# Designing a nanobody against CbiX

The target is the cobalamin biosynthesis protein CbiX from an unclassified Streptomyces, possibly a single domain of it.

Target sequence: MRLTLVAFASPDRAARPWLEPDYVADLLYGAARPEELVEHVSASCGPGHVIVGFHTRHAPTDTGVTAILTGLVERALSTRPELAAWSVPAKAL

Starting nanobody, numbered sequentially along the chain: QVQLQESGGGLVQAGGSLRLSCAASGSIPTIIVMGWYRQAPGKLRELVAAIIPGQPNKYADSVKGRFTISRDNAKNTVYLQMNSLKAEDTAVYYCNAIVLTDEFIKAYWGQGTQVTVSS

In silico complex, binder last:
């Protein structure tokens, strides 16, 4: 399994909302497509941010895996009105 | 600001062990993830291990069971214990800290330490 981290954050400076890890993991599993080769998702949630750990079946030589998983995260966020403003920072990880 | 200083790399025979250290200084409370990456010549940098809050430590499958990441909170130091080393483990190893500042998530990197595994 190849390990990839993807982060996303709330733009809300004042509230710094906390998400539940199981909610995030379930959302990401529900958004995942078979060709994205996701084996395991884990989420670490803090004030206004989430760190996601992906284990995928990608080969060590496969390129663009971070971009694929960033797309998965963005797609998942777009399905929930309360998360639509959250985003993956361009240079986070 | 976070500064990271790696140490502990070197030359070792296959099957041997090394322990890498990464001392963190500066704005320690803003660090939310610490990890180790490696890059072999001509290859992409890959995530090897990470300490993520509230979760078991994470490992790439290529190192599971052989490498162990750990943290000494008193010293603000993260370690990578590397056992049963293989030629494929030869790379520059980089310490990484993921920092939350205001509304940005930013990665800080150490200078890297060379690990060379001879067969």

Every structure and outcome here reflects a computer prediction of the interface, not a laboratory measurement.

## Trial 1

Problem: In the starting design, our first parent, the binder's Leu100 lies in CDR3 and packs against the target's His49. Is changing leucine 100 to lysine predicted to be harmful or helpful?

Solution: Very harmful, apparently. The variant has no reliable pose, so its contacts are unknown. A positive charge may be unwelcome at a packing site near the target's Arg16. The parent stays.

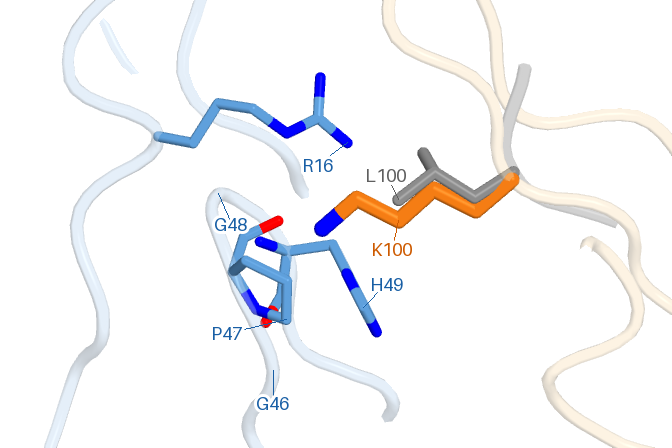
Leucine 100 to lysine, overlaid on the parent's pose, with the old side chain in gray, the new one in orange and target residues including Arg16 and His49 in blue. The close-ups each come from a single predicted structure, whose polar contacts are dashed; the discussion ignores those that don't recur across predictions.

## Trial 2

Problem: The same binder leucine, resting on the target's His49, now becomes proline. Would you expect leucine 100 to proline to weaken or strengthen the grip?

Solution: Neither; the predicted grip is essentially unchanged, and the parent is kept. Pro100 makes no lasting contact, while the binder's Phe104 gains packing against the target's Pro89. The leucine's contact seems dispensable, which suggests that lysine's trouble came from what it introduced.

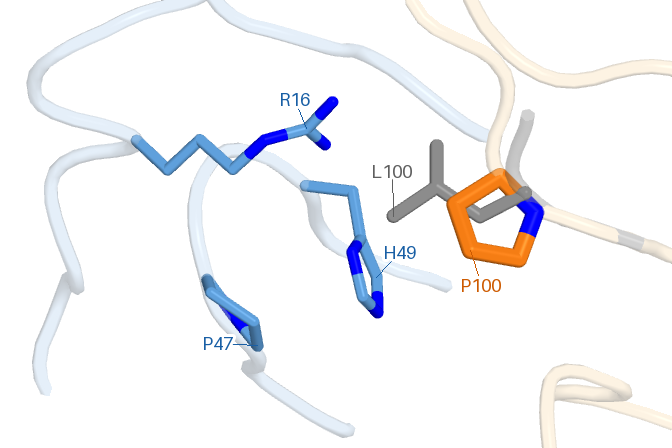
Leucine 100 to proline, with the target's Arg16, Pro47 and His49.

## Trial 3

Problem: The binder's Ile32 in CDR1 packs on the target's His49 and Ile51, and its Tyr59 in CDR2 forms a backbone hydrogen bond to the target's His55. Is a variant with isoleucine 32 to lysine and tyrosine 59 to phenylalanine predicted to bind worse?

Solution: Yes, far worse, with no dependable pose, so both mutations are dropped. Lysine would put a charge against a largely nonpolar surface, whereas phenylalanine could in principle keep a backbone bond. That makes lysine the likelier cause, but the pair cannot be separated here.

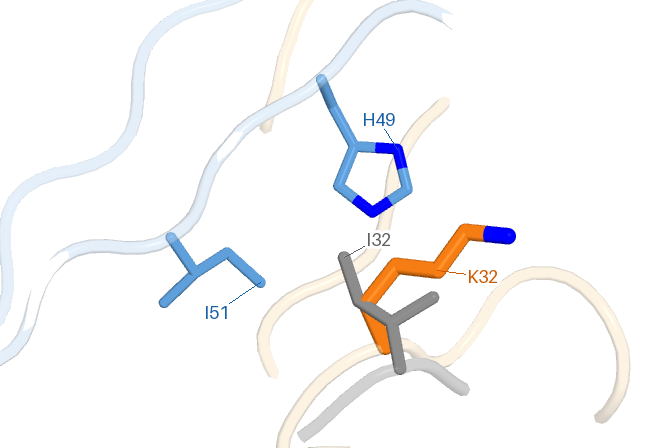
Isoleucine 32 to lysine, with the target's His49 and Ile51.

## Trial 4

Problem: This time the binder's Ile32, which lies against the target's His49 and Ile51, changes alone. Is predicted complex formation favored or disfavored by isoleucine 32 to leucine?

Solution: Neither; it is about the same, and the parent remains. Leu32 packs on the same target residues, as suits a nonpolar side chain of equal size. Elsewhere, the binder's Pro53 loses its backbone bond to the target's Ser44 and its Leu100 leaves the target's His49, at no evident net cost.

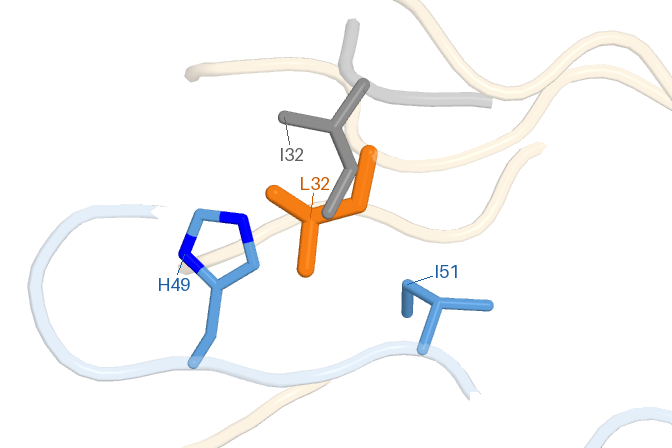
Isoleucine 32 to leucine, with the target's His49 and Ile51.

## Trial 5

Problem: The binder's Ile52 in CDR2 only grazes the target's Leu5, Ser44 and Ile51. Does the prediction find isoleucine 52 to asparagine harmful or helpful?

Solution: Very harmful, apparently, and the mutation is set aside. No convincing pose emerges. Such light contacts hardly explain the loss, but a polar amide may sit poorly beside these mostly nonpolar residues, or may alter the loop's shape.

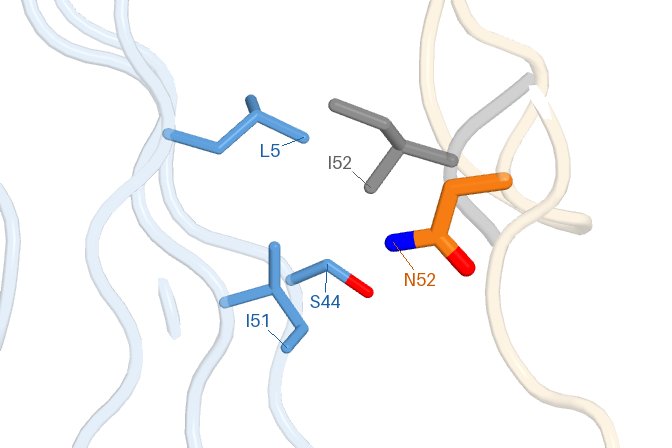
Isoleucine 52 to asparagine, overlaid on the parent's pose, with the target's Leu5, Ser44 and Ile51.

## Trial 6

Problem: The binder's Ile105 in CDR3 packs against the target's Ala7, Ala9 and Ala92. Should isoleucine 105 to valine weaken or strengthen the modelled grip?

Solution: It weakens it, and the parent stands. The pose becomes uncertain. Alanines offer little bulk, so the binder probably has to supply the reach, and valine is a carbon shorter than isoleucine.

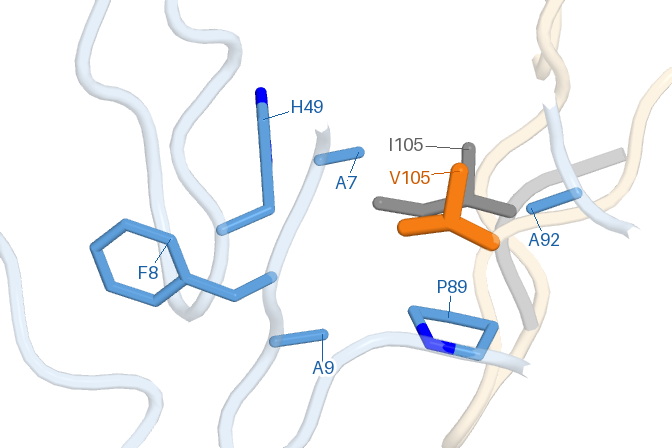
Isoleucine 105 to valine, with target residues including Ala7, Ala9 and Ala92.

## Trial 7

Problem: In the binder's CDR2, Ala50 just brushes the target's Leu5. Its neighbor Gln55 hydrogen bonds to the target's Ser42 and Ala43 backbone, and packs on Ser44. With alanine 50 to glycine and glutamine 55 to alanine, is the variant expected to bind worse?

Solution: Yes, much worse, and neither mutation is kept. The variant finds no trustworthy pose. Alanine cannot make glutamine's side-chain hydrogen bonds, and glycine may loosen the binder's backbone. Either or both could be responsible.

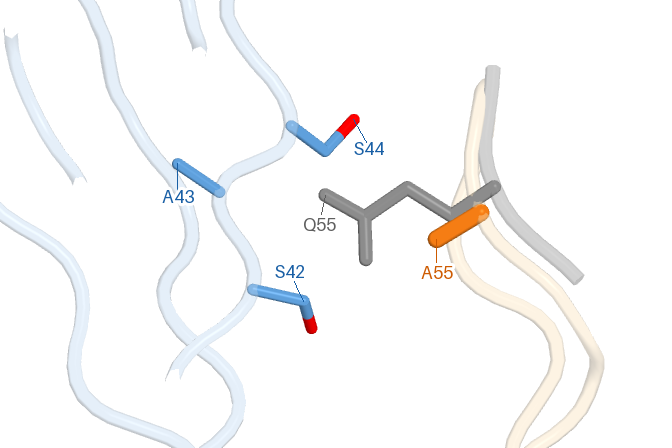
Glutamine 55 to alanine, with the target's Ser42, Ala43 and Ser44.

## Trial 8

Problem: The parent still has Leu100 packed against the target's His49. Is computed complex formation favored or disfavored by leucine 100 to phenylalanine?

Solution: Strongly favored, and this variant becomes the parent. Phe100 packs on the target's Gly48 as well as His49. A flat ring can lie close to a glycine, which has no side chain in the way. The site apparently tolerates proline and rejects lysine, but rewards a broad, uncharged surface.

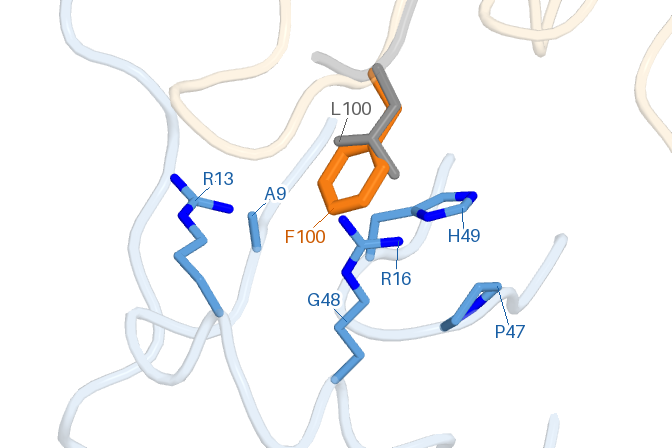
Leucine 100 to phenylalanine, with target residues including Pro47, Gly48 and His49.

## Trial 9

Problem: The binder's Pro53 in CDR2 makes a backbone hydrogen bond to the target's Ser44. Is proline 53 to arginine harmful or helpful to predicted binding?

Solution: Harmful, apparently, so proline stays. Arg53 keeps the backbone bond. The binder's Glu103 gains packing and a salt bridge with the target's Arg13, while its framework Leu47 loses contact with the target's Thr4. These shifts do not clearly explain the decline; proline's rigid ring may help shape the loop.

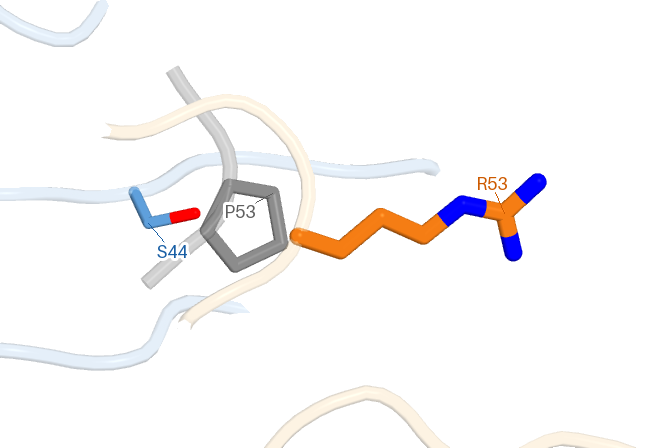
Proline 53 to arginine, with the target's Ser44.

## Trial 10

Problem: The binder's Lys58 in CDR2 packs on the target's Leu3 and His55 and hydrogen bonds to its Ser42. Would you expect lysine 58 to leucine to weaken or strengthen the grip?

Solution: It greatly strengthens the predicted grip, giving a new parent that also carries Phe100. Leu58 packs on the target's Leu3 and Ser42, without the hydrogen bond. Covering this face of the target's strands with a nonpolar side chain probably avoids the cost of partly burying a charge, which the bond may not have repaid.

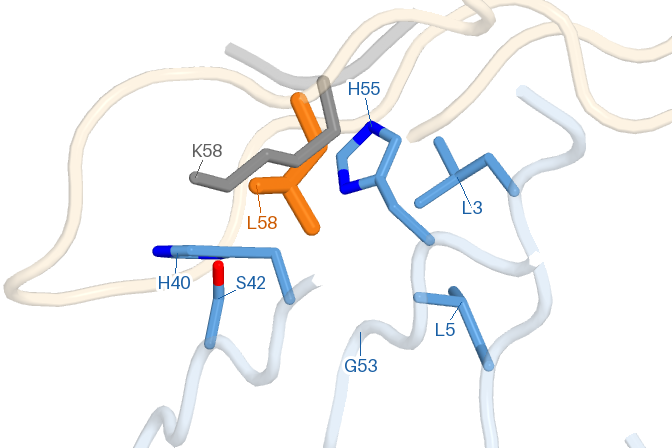
Lysine 58 to leucine, with target residues including Leu3, Ser42 and His55.

## Trial 11

Problem: In the current parent, the binder's Glu103 in CDR3 packs against Pro11 and Arg13 in a target loop. Is the glutamate 103 to glycine variant predicted to bind worse?

Solution: Yes, far worse, and it is discarded. Gly103 only skims the target's Ala9 and Pro11. The binder's Ile52 gains packing on the target's Ile51, but its Leu58 loses the target's Ser42. Glycine removes both a packing surface and a negative charge near the arginine, and added flexibility may compound the loss.

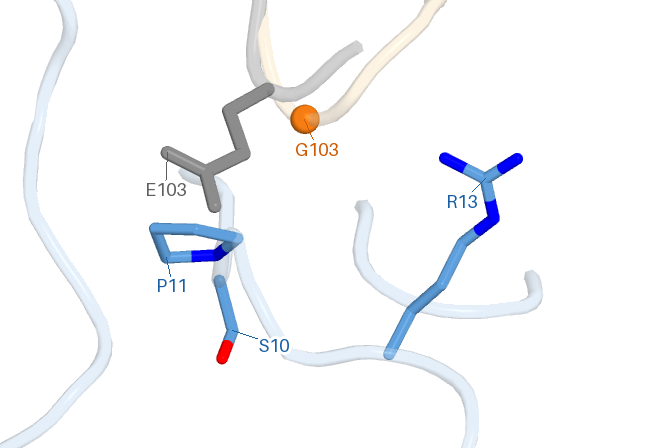
Glutamate 103 to glycine, with the target's Ser10, Pro11 and Arg13.

## Trial 12

Problem: The binder's Glu103, lying against the target's Pro11 and Arg13, is now given a branched, nonpolar replacement. Is modelled complex formation favored or disfavored by glutamate 103 to isoleucine?

Solution: Disfavored, so glutamate remains. The binder adopts a different pose, in which Ile103 makes only glancing contact with the target's His40. Taken with glycine, this suggests that bulk alone is insufficient and that glutamate's charge or shape suits the Arg13 loop.

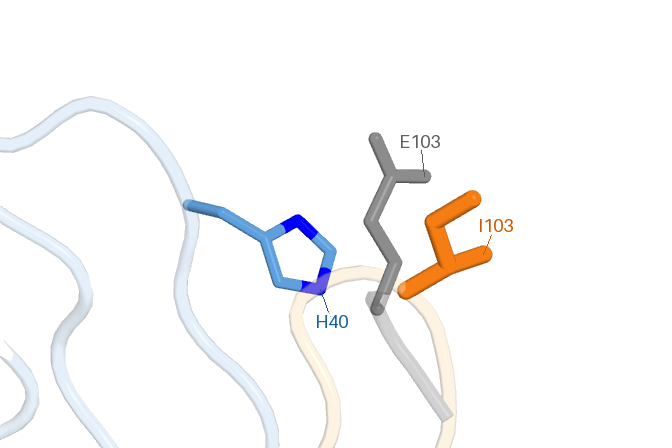
Glutamate 103 to isoleucine, with the parent overlaid on the variant's pose and the target's His40 shown.

## Trial 13

Problem: The binder's Ile52 packs on the target's Ser44 in the current parent. Is isoleucine 52 to proline predicted to be harmful or helpful?

Solution: Neither, apparently, and the parent is retained. Pro52 scarcely reaches the target's Ser44, but the binder's Pro53 now packs there. The binder's Glu103 also gains a salt bridge to the target's Arg13, while its Leu58 loses the target's Ser42. Since asparagine fared badly in an earlier parent, nonpolar character may matter more here than exact shape.

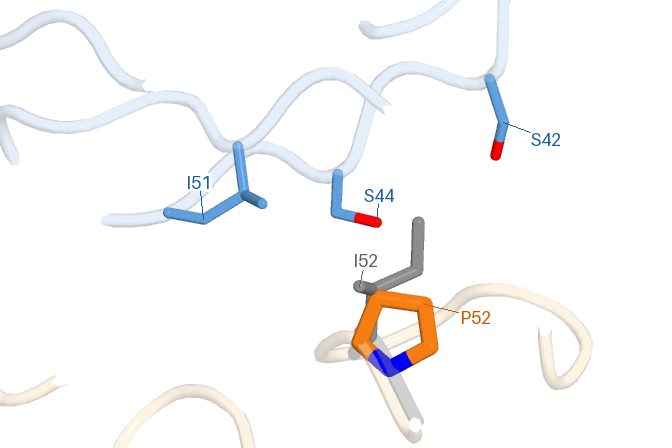
Isoleucine 52 to proline, with the target's Ser42, Ser44 and Ile51.

## Trial 14

Problem: The binder's Ala50 makes only faint contact with the target's Leu5. Does alanine 50 to tyrosine weaken or strengthen the computed grip?

Solution: It weakens it, and alanine is kept. Tyr50 packs on the target's His49 and Ile51, but with the binder in another pose. The ring probably lacks room in the original arrangement, so its new contacts come at the expense of the overall fit.

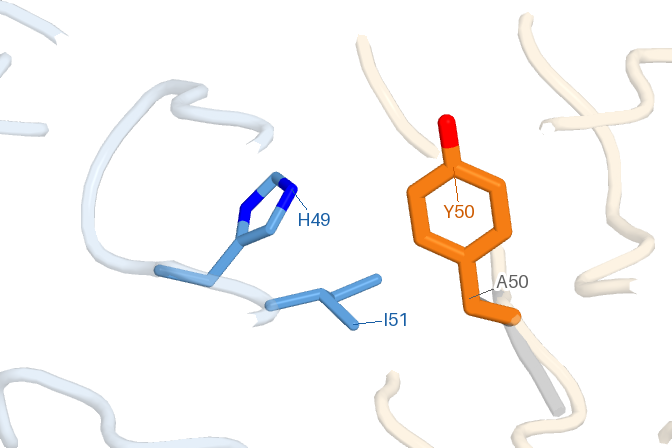
Alanine 50 to tyrosine, with the parent overlaid on the variant's pose and the target's His49 and Ile51 shown.

## Trial 15

Problem: The parent's Pro53 still bonds through its backbone to the target's Ser44. Is the proline 53 to valine variant expected to bind worse?

Solution: Yes, much worse, and the parent is unchanged. Val53 loses the bond and hardly meets the target's Ser44, and the binder's Gln55 stops packing on the target's Ala43. Arginine kept the bond and still fared worse, so the likelier common cause is the loss of proline's hold on the loop's geometry.

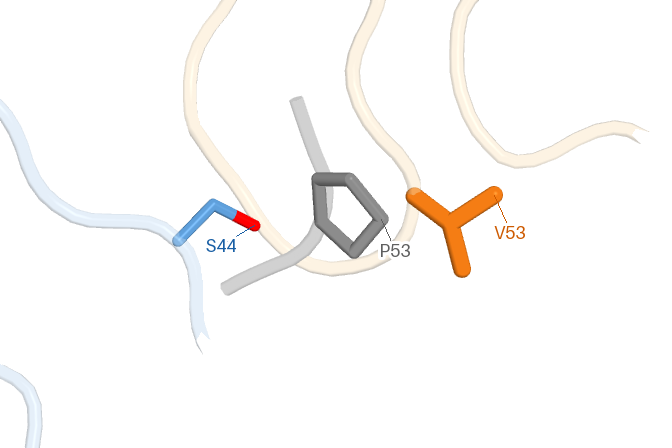
Proline 53 to valine, with the target's Ser44.

## Trial 16

Problem: Neither Thr101 nor Lys106 in the binder's CDR3 has a persistent contact with the target. Is predicted complex formation favored or disfavored by threonine 101 to leucine together with lysine 106 to aspartate?

Solution: Favored, and both mutations are carried forward. Asp106 forms a salt bridge with the target's Lys91, while Leu101 makes no stable contact. Reversing the charge plausibly turns repulsion into attraction, but neither mutation is tested alone, and leucine could contribute through the loop's shape.

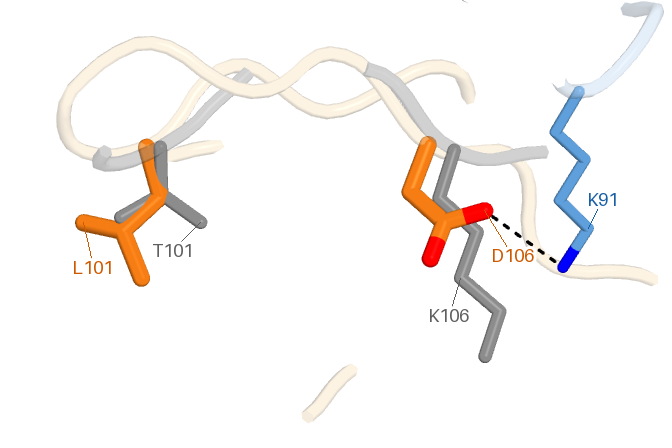
Lysine 106 to aspartate and threonine 101 to leucine, with the target's Lys91.

## What the target wants

The best design overall combines lysine 58 to leucine, leucine 100 to phenylalanine, threonine 101 to leucine and lysine 106 to aspartate. It is predicted to bind far better than the start, with a confidently modelled interface.

Final nanobody: QVQLQESGGGLVQAGGSLRLSCAASGSIPTIIVMGWYRQAPGKLRELVAAIIPGQPNLYADSVKGRFTISRDNAKNTVYLQMNSLKAEDTAVYYCNAIVFLDEFIDAYWGQGTQVTVSS

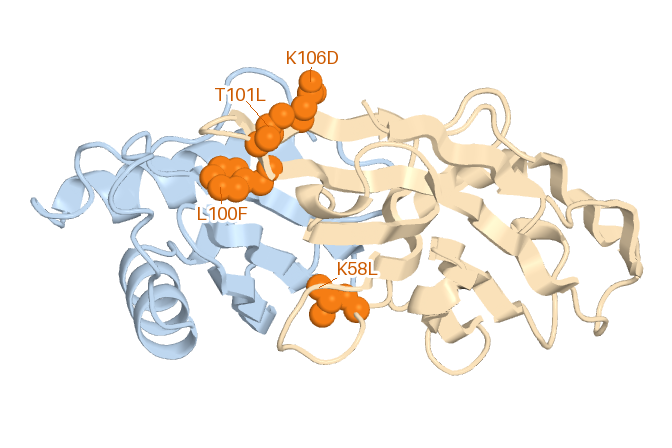
The whole final complex, with the target in pale blue, the binder in pale orange and side chains that differ from the start as orange spheres.

The predictions favor nonpolar cover for the target's strands. On the binder, that means leucine at 58 against the target's Leu3, Ser42 and His55, isoleucine or leucine at 32 against His49 and Ile51, and isoleucine at 105 against Ala7, Ala9 and Pro89. An aromatic ring at binder position 100 extends the cover to the target's Gly48.

Around this core, the predictions favor acidic side chains facing the target's basic ones. The binder's Glu103 lies against the target's Pro11 and Arg13, and its Asp106, tested only alongside Leu101, pairs with the target's Lys91. The binder's Asp102, never mutated, also forms a salt bridge with the target's Arg13 in the final model.

In CDR2, the predictions favor a small residue at 50, isoleucine or proline at 52, and proline at 53. The binder's Gln55 and Tyr59 hydrogen bond to the target's Ala43 and His55 respectively, though neither is varied alone. Further packing, untested here, comes from the binder's Val33, Leu44, Leu47, Asp61 and Ile98.

The predictions argue against lysine at binder positions 58 and 100, and possibly 32, as well as asparagine at 52 and tyrosine at 50. They also disfavor shortening the binder's Ile105, swapping its Glu103 for glycine or isoleucine, and replacing its Pro53 with arginine or valine.